Q: The target is an AAA family ATPase from Phascolarctobacterium.

Target sequence: MQGFKQESFLADEKNAADKNPKNFSNSCQVVSFFSPKGKSGRTTLIVNLALALVRITGEPVGIIDADTHFADMDAFLNIDPQSTIVEALRDLSYLKPGTLLDYFEEAVPNVYVLCGAKTPQQAAYVEPEGLTQLIKMARSSFRYVLVDMAPGFNPISIAVAEASQNVFLTAMADNAFEVQHLRRAMEIFESLDNYQQRVGCIISRLQPDMHHARELENQIGCPVMLLPNEYMLCAEAANNGRMALDVGPGSPLTAQIERLAQKLCPEGR

Starting binder sequence: MRRRDDDDEELDEEILELIENFAKSLKKAIEEGDPKRYRFLERLLRKIIPRNPIDPEEVSRILRPFMSPPQYEKVKEAIRKII

The two are predicted to dock like this:
Amino acid sequence: MQGFKQESFLADEKNAADKNPKNFSNSCQVVSFFSPKGKSGRTTLIVNLALALVRITGEPVGIIDADTHFADMDAFLNIDPQSTIVEALRDLSYLKPGTLLDYFEEAVPNVYVLCGAKTPQQAAYVEPEGLTQLIKMARSSFRYVLVDMAPGFNPISIAVAEASQNVFLTAMADNAFEVQHLRRAMEIFESLDNYQQRVGCIISRLQPDMHHARELENQIGCPVMLLPNEYMLCAEAANNGRMALDVGPGSPLTAQIERLAQKLCPEGR
Amino acid sequence: MRRRDDDDEELDEEILELIENFAKSLKKAIEEGDPKRYRFLERLLRKIIPRNPIDPEEVSRILRPFMSPPQYEKVKEAIRKII
């Protein structure tokens, strides 16, 4: 029997080596970001949130740049990607979780980015069903998948929201016009409640204030976080190829981003 | 002719934008002969429309300028099945 004892274990050890990339399918959170109108400065938020999540969990985080209008993750992170979301979607029927990772660029340790389409013509290949399949496959490789979307209401934004455990509505102002757009977006995405979607709101360029945040929550109908404007910090980080978390640790902006990362951790959800 | 009252807003521009963009995507799926993409889009739309109802005639009015008559009839019928 001792001569047989290791054959079963060798098969298990070989299978364990094949399974050595952690499988996050049951624990991955898909978190997406949406603005009803125009740009809302999401790139700084998303990349620093990814880094904050890695620092809290020690687990890999993937970013999918699905902004078919203004995909800018590569320029923002100063990377020259070998593949984009377009190549990943084109090859989707042949991909497995391990080979999907080859399409991502590791921007910093444990932060991976699937860069977006480089031209409007290429962006036309980003279809909602294929993107949903891509997101589902990415879940096995990452503890978190952060998805950036083009602004506006379209089949892609609905499909991504349906595939997400958290959707953050984003804006850069809180005037009555912006609040109404956020409220309507909240109502549309909550109509997908069969998928246990959580909708929150992040309004940039507002000083954190619990009372003001509560007033906005009452008007919009979902939780609200306020991100302060720290233009000089963000410009310094961008100009030096650094992350705002590193340039200004403990700043009002980076503290709010770290607080968001803490809220997304499973303890206390 | 529609009239707003104190509690009655104009048609929700976000819902109309969504319907128009779904119609364009359904049209593309029909033109490319991709029934899997078509059914995926239809399933998504079925989740949204019952909770955000819209008049089928308003959908038709929005779509007509952007399509040829044959394309319009196909997409109109698809949306009518959903609405």

A: All structures and outcomes here come from computer prediction, and none is measured.

Q: Which way is P65R predicted to shift affinity?

A: Upward, so this mutant becomes the parent sequence. Neither proline nor arginine at this helix 4 position contacts the target steadily. Elsewhere, binder Asn52 gains a hydrogen bond to target Arg184, while binder Glu14 loses its salt bridge to it and Lys28 loses a hydrogen bond. These shifts offer no clear explanation.

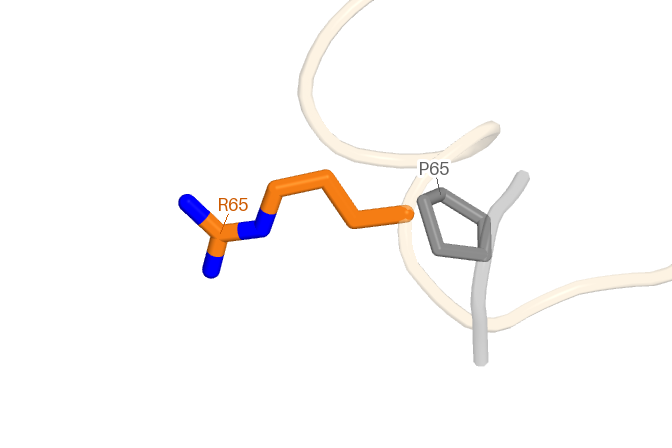
The P65R site, with no target residue near enough to draw; close-ups show old side chains in gray, new ones in orange and target residues in blue. In every panel, a dashed line is a polar contact in that particular model; the text goes by what most predictions agree on, which may be fewer bonds.

Q: Do D12F, E17N and L18I together give better predicted affinity than the parent sequence?

A: No, far poorer. The binder's loop residue 12 loses its salt bridge to target Arg184. In helix 2, the shorter Asn17 only grazes target Phe153, losing Glu17's backbone hydrogen bond, and Ile18 trades target Asn154 and Ile158 for Ile188. A looser fit around Phe153 may matter, but no swap is isolated.

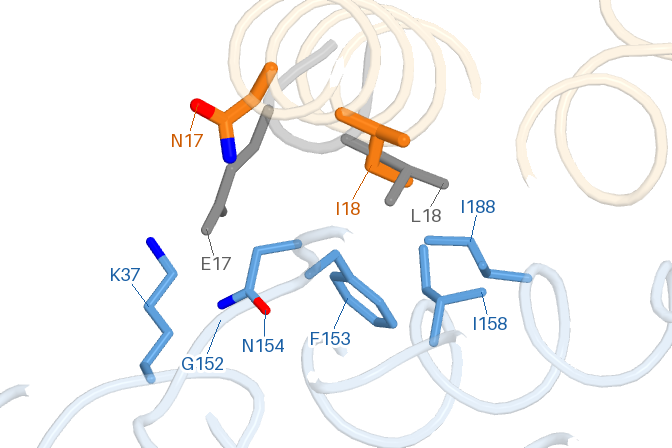
L18I and E17N, with target residues including Phe153, Asn154, Ile158 and Ile188.

Q: Would E13Q, I15Y and F40H be a gain or a loss for binding?

A: A predicted loss. In binder helix 2, neutral Gln13 gives up a salt bridge to target Lys37, and Tyr15 hardly reaches Ile188, where isoleucine packed against both it and Arg184. In helix 3, the smaller, more polar His40 keeps target Pro128 and Glu129 but loses Thr132 and Ala159. Any of these could contribute.

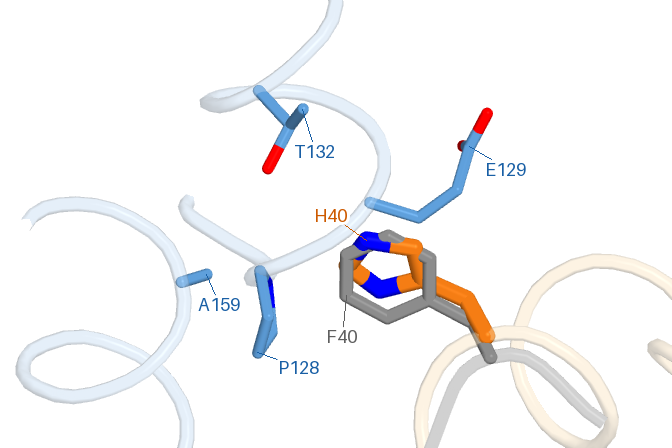
F40H beside target Pro128, Glu129, Thr132 and Ala159.

Q: Where do F22Y and I48V take affinity?

A: Sharply downward in the prediction, with no reliable binding arrangement. In the parent sequence, Phe22 in helix 2 rests on target Pro155 and Ile158, and Ile48 in helix 3 on Ile158 and Leu192. Adding a hydroxyl and removing a methyl group could each disturb this hydrophobic patch.

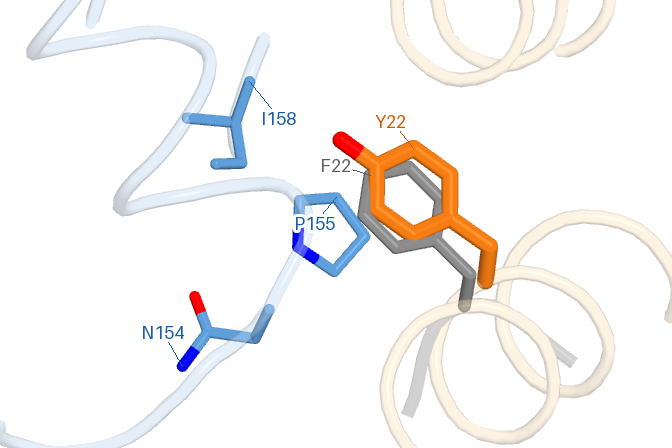
F22Y near target Asn154, Pro155 and Ile158.

Q: Does the mutant with L41F and R51K improve on the parent sequence?

A: No, its predicted affinity is far poorer. In binder helix 3, Phe41 adds target Pro128 to leucine's contact with Pro155. In the following loop, Lys51 leaves target Ser191 and merely brushes Glu190. The larger ring may fit awkwardly despite its extra contact, or the loop contact may be missed.

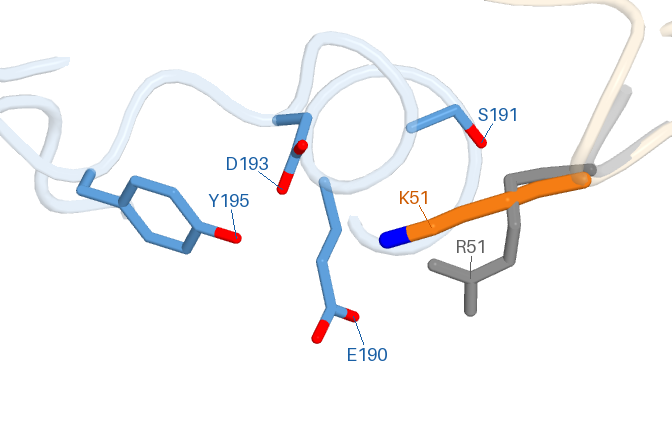
R51K with target Glu190, Ser191, Asp193 and Tyr195.

Q: Are L11K and K47F a gain or a loss?

A: A large predicted loss, leaving the binder's placement uncertain. Its loop residue Leu11 has no stable target contact, whereas Lys47 in helix 3 lies against target Leu192 and pairs with Glu162. Phenylalanine cannot form that salt bridge, making K47F the likelier, though unproven, cause.

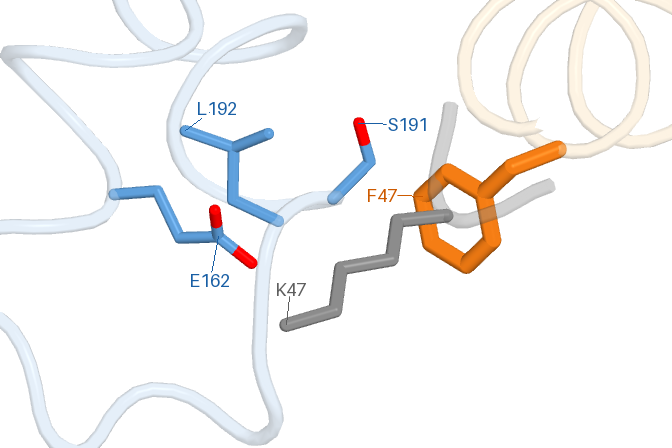
K47F, overlaid on the earlier design's pose, with target Glu162, Ser191 and Leu192.

Q: In which direction do S25A, R37Q and R51H move affinity?

A: Upward, by prediction, and all three enter the parent sequence. In binder helix 3, Arg37 leans on target Glu127, while Gln37 hydrogen-bonds to it and to the backbone of Glu129, packing there too. Ala25 in helix 2 still skims target Pro155, and His51 keeps Ser191. Glutamine's hydrogen bonds may help, even as binder Glu32 and Asp34 come near the like-charged Glu127, but the credit cannot be divided.

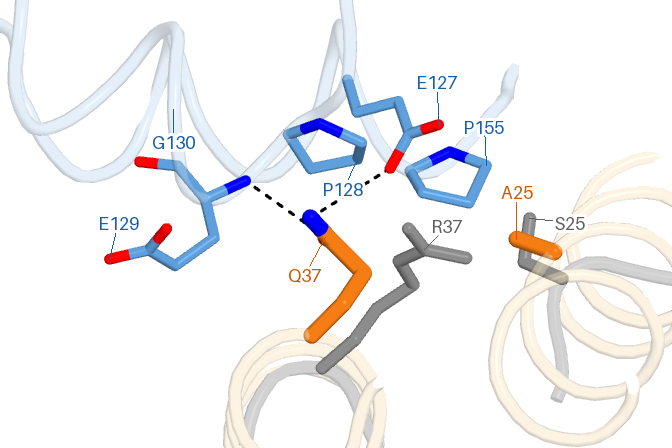
R37Q and S25A, with target residues including Glu127, Glu129 and Pro155.

Q: Does R2D give better affinity?

A: No, predicted affinity is about equal, so the parent sequence stays. Arg2, in the binder's opening loop, sits near the like-charged target Arg184, while aspartate finds no steady partner. That possible repulsion apparently costs little.

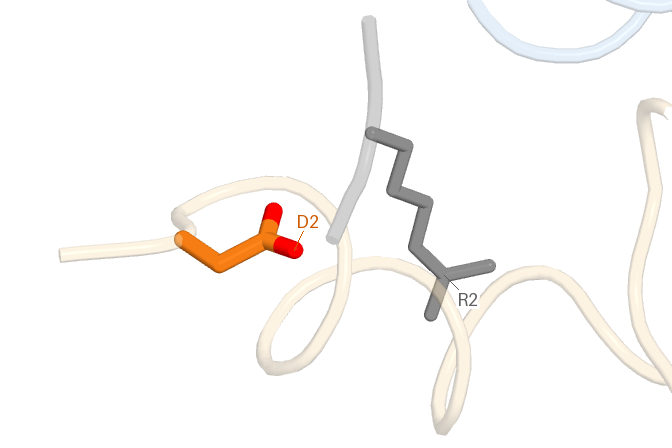
R2D, with the old binder overlaid on the new pose and no target residue near enough to draw.

Q: Would I15L with I79L be a gain or a loss?

A: A predicted gain, and both are carried forward. In binder helix 2, Leu15 keeps isoleucine's contact with target Ile188 and adds Arg184. Its different branching may suit the hydrocarbon stem of that arginine. Residue 79 in helix 5 makes no lasting target contact either way, though an indirect effect is possible.

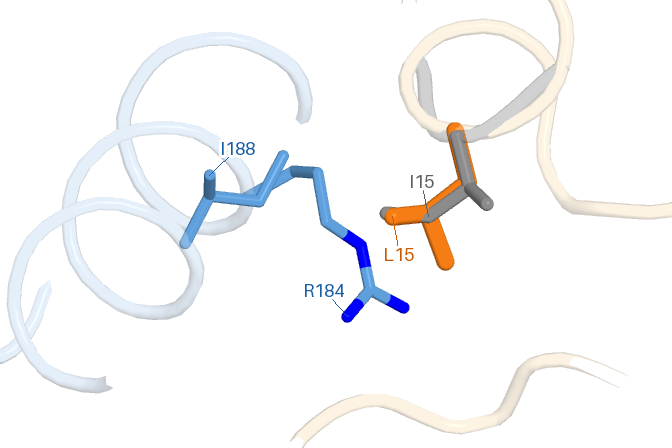
I15L with target Arg184 and Ile188.

Q: How do K28A and N52W shift affinity?

A: The prediction is downward. In binder helix 2, alanine loses Lys28's salt bridge to target Glu127 and its hydrogen bond to the backbone of Ala124. In the loop after helix 3, Trp52 exchanges a hydrogen bond to target Ser191 for packing on Ile188. The new packing apparently fails to repay the polar losses.

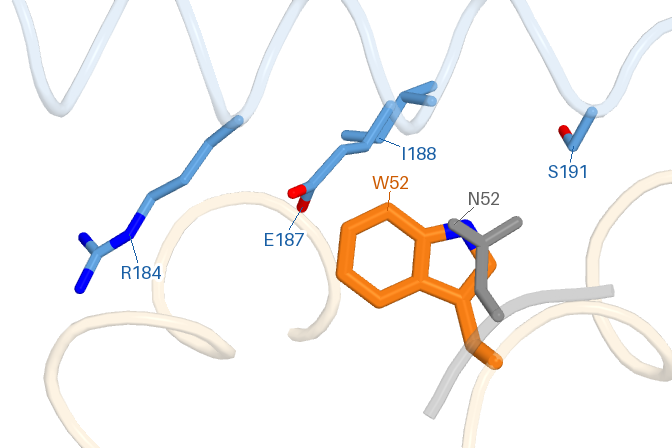
N52W near target Arg184, Glu187, Ile188 and Ser191.

Q: Does D12S beat the parent sequence?

A: No, predicted affinity is about the same, and the swap is not kept. Serine in this binder loop only grazes target Arg184, so aspartate's salt bridge seems dispensable. Its loss alone probably does not explain the drop in the mutant containing D12F.

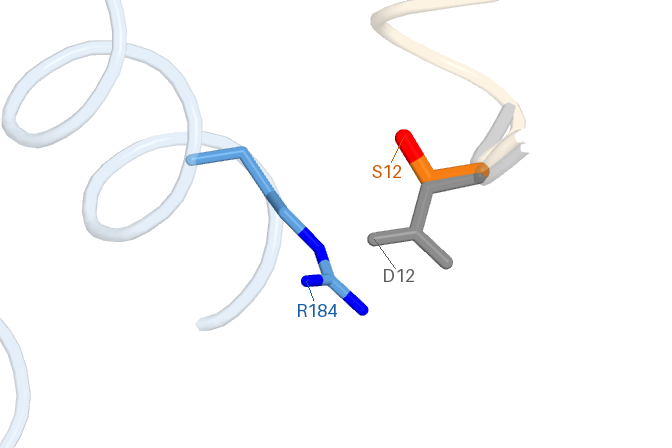
D12S beside target Arg184.

Q: Would R39N, I48V and Y72R help or hurt binding?

A: They are predicted to hurt. Binder positions 39 in helix 3 and 72 in helix 5 have no steady target contact before or after. Val48 still meets target Ile158, while binder Leu15 loses Ile188. Both mutants containing I48V fare worse, hinting that isoleucine fills the space better, but neither isolates it.

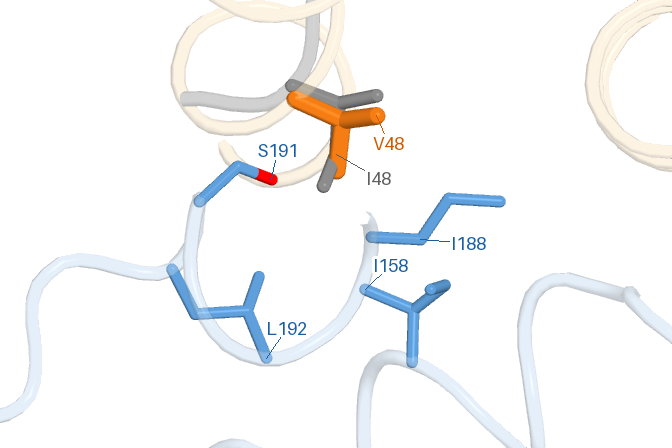
I48V with target Ile158, Ile188, Ser191 and Leu192.

Q: Which way do E13I and K47V move affinity?

A: It is expected to drop. Binder Ile13 cannot keep the salt bridge to target Lys37. Val47 touches only target Ser191, abandoning lysine's packing on Leu192 and its salt bridges to Glu162 and Asp193. Charge pairing probably matters, though the two swaps cannot be separated.

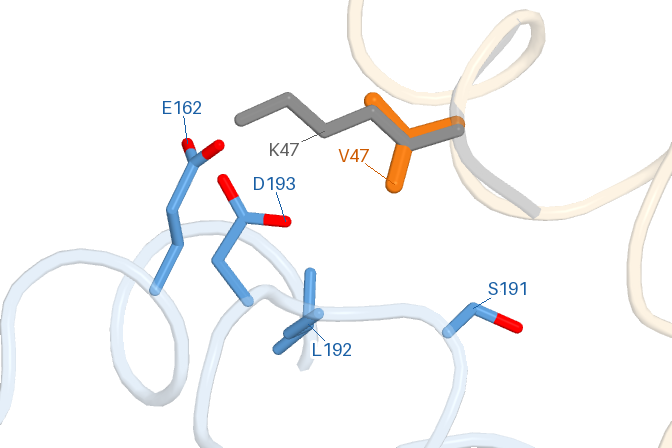
K47V near target Glu162, Ser191, Leu192 and Asp193.

Q: Do K28R, Q37V and L41V give better affinity?

A: No, it is predicted to be far poorer, with no dependable docked structure. In the parent sequence, Lys28 engages target Ala124 and Glu127, Gln37 bonds to the backbone of Glu129, and Leu41 covers Pro128 and Pro155. Arginine preserves the charge, but valine lacks a hydrogen-bonding side chain and is less favorable in helices, so two valines may unsettle helix 3.

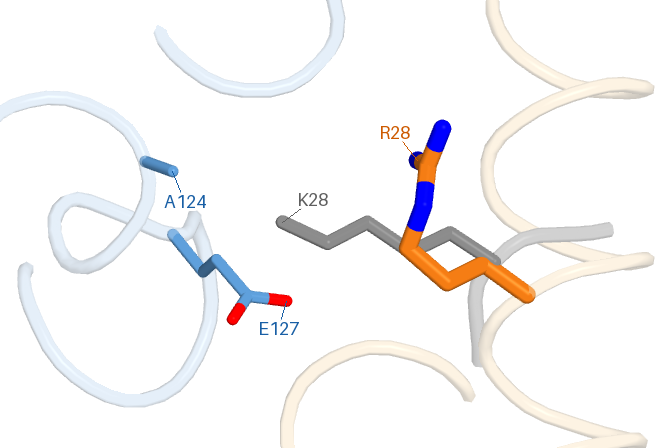
K28R, overlaid on the earlier design's pose, with target Ala124 and Glu127.

Q: Is F40H alone a gain or a loss?

A: A large predicted loss, and no convincing complex emerges. Binder Phe40 spans target Pro128, Glu129, Thr132 and Ala159, a surface that probably needs its larger, nonpolar ring. This single swap also suggests that His40 contributed to the earlier triple mutant's decline.

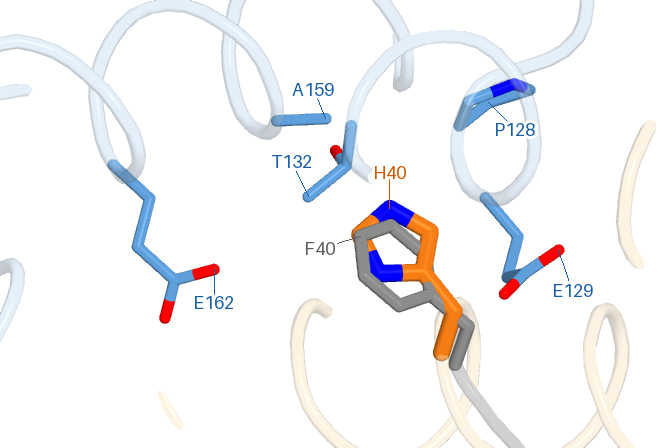
F40H, overlaid on the earlier design's pose, with target Pro128, Glu129, Thr132, Ala159 and Glu162.

Q: In which direction does E14Q shift affinity?

A: Neither; it is likely unchanged, and the parent sequence stands. In binder helix 2, Gln14 packs against target Phe153, His181 and Arg184 as glutamate does, but without the hydrogen bond to His181. That bond and the negative charge both appear optional.

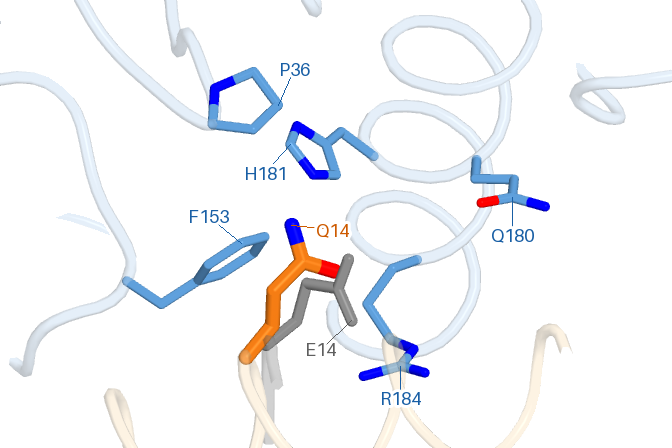
E14Q, with target residues including Phe153, His181 and Arg184.

Q: Does E14R give better affinity than the parent sequence?

A: No, predicted affinity is poorer. Binder Arg14 keeps the same packing partners and the bond to target His181. However, binder Asp12 loses its salt bridge, and Glu17 its hydrogen bond to target Phe153. Since glutamine is tolerated, extra bulk or positive charge beside target Arg184 may be responsible.

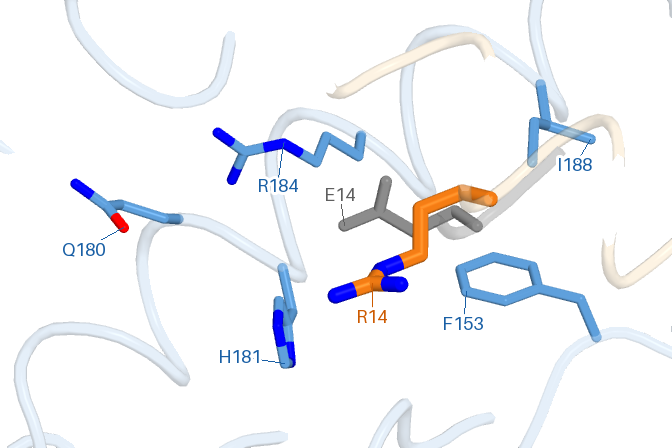
E14R with target Phe153, Gln180, His181, Arg184 and Ile188.

Q: Which design is best overall?

A: The one carrying I15L, S25A, R37Q, R51H, P65R and I79L. Its modelled interface is confident, and its predicted binding is far better than the starting binder's.

Its sequence: MRRRDDDDEELDEELLELIENFAKALKKAIEEGDPKQYRFLERLLRKIIPHNPIDPEEVSRILRRFMSPPQYEKVKEALRKII

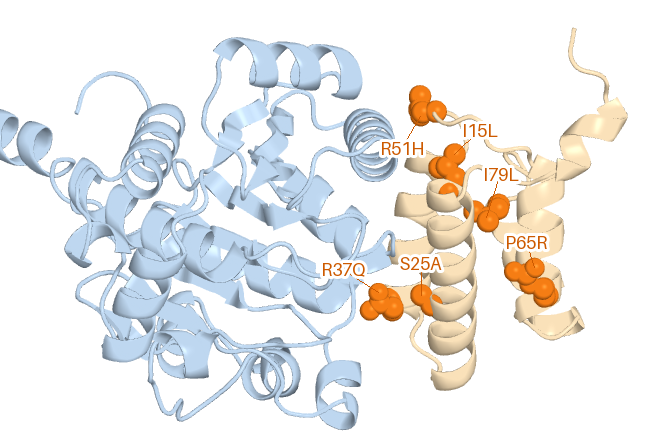
The final complex, with the target in pale blue, the binder in pale orange and side chains that differ from the start as orange spheres.

Q: What does this target want from a binder?

A: The predictions favor a hydrophobic face formed by binder helices 2 and 3. Phe40 has the clearest support, covering target Pro128, Glu129, Thr132 and Ala159. Leu18, Phe22, Leu41, Leu44 and Ile48 cover the patch around target Phe153, Pro155 and Ile158, while Leu15 meets Arg184 and Ile188.

Around that face, they favor matched polar partners, although the evidence comes from combined swaps or contacts alone. Binder Lys28, Lys36, Arg43 and Lys47 pair with the target's acidic Glu127, Glu129, Glu162 and Asp193, and binder Glu13 with target Lys37. Binder Glu17, Asn21 and Gln37 hydrogen-bond to the target's backbone, while His51 and Asn52 meet its Ser191.

Binder positions 2, 12 and 14 tolerate aspartate, serine and glutamine, respectively. The predictions argue against histidine at 40 and arginine at 14 and, less directly, against resizing the central hydrophobic side chains or replacing Lys47 with a nonpolar residue.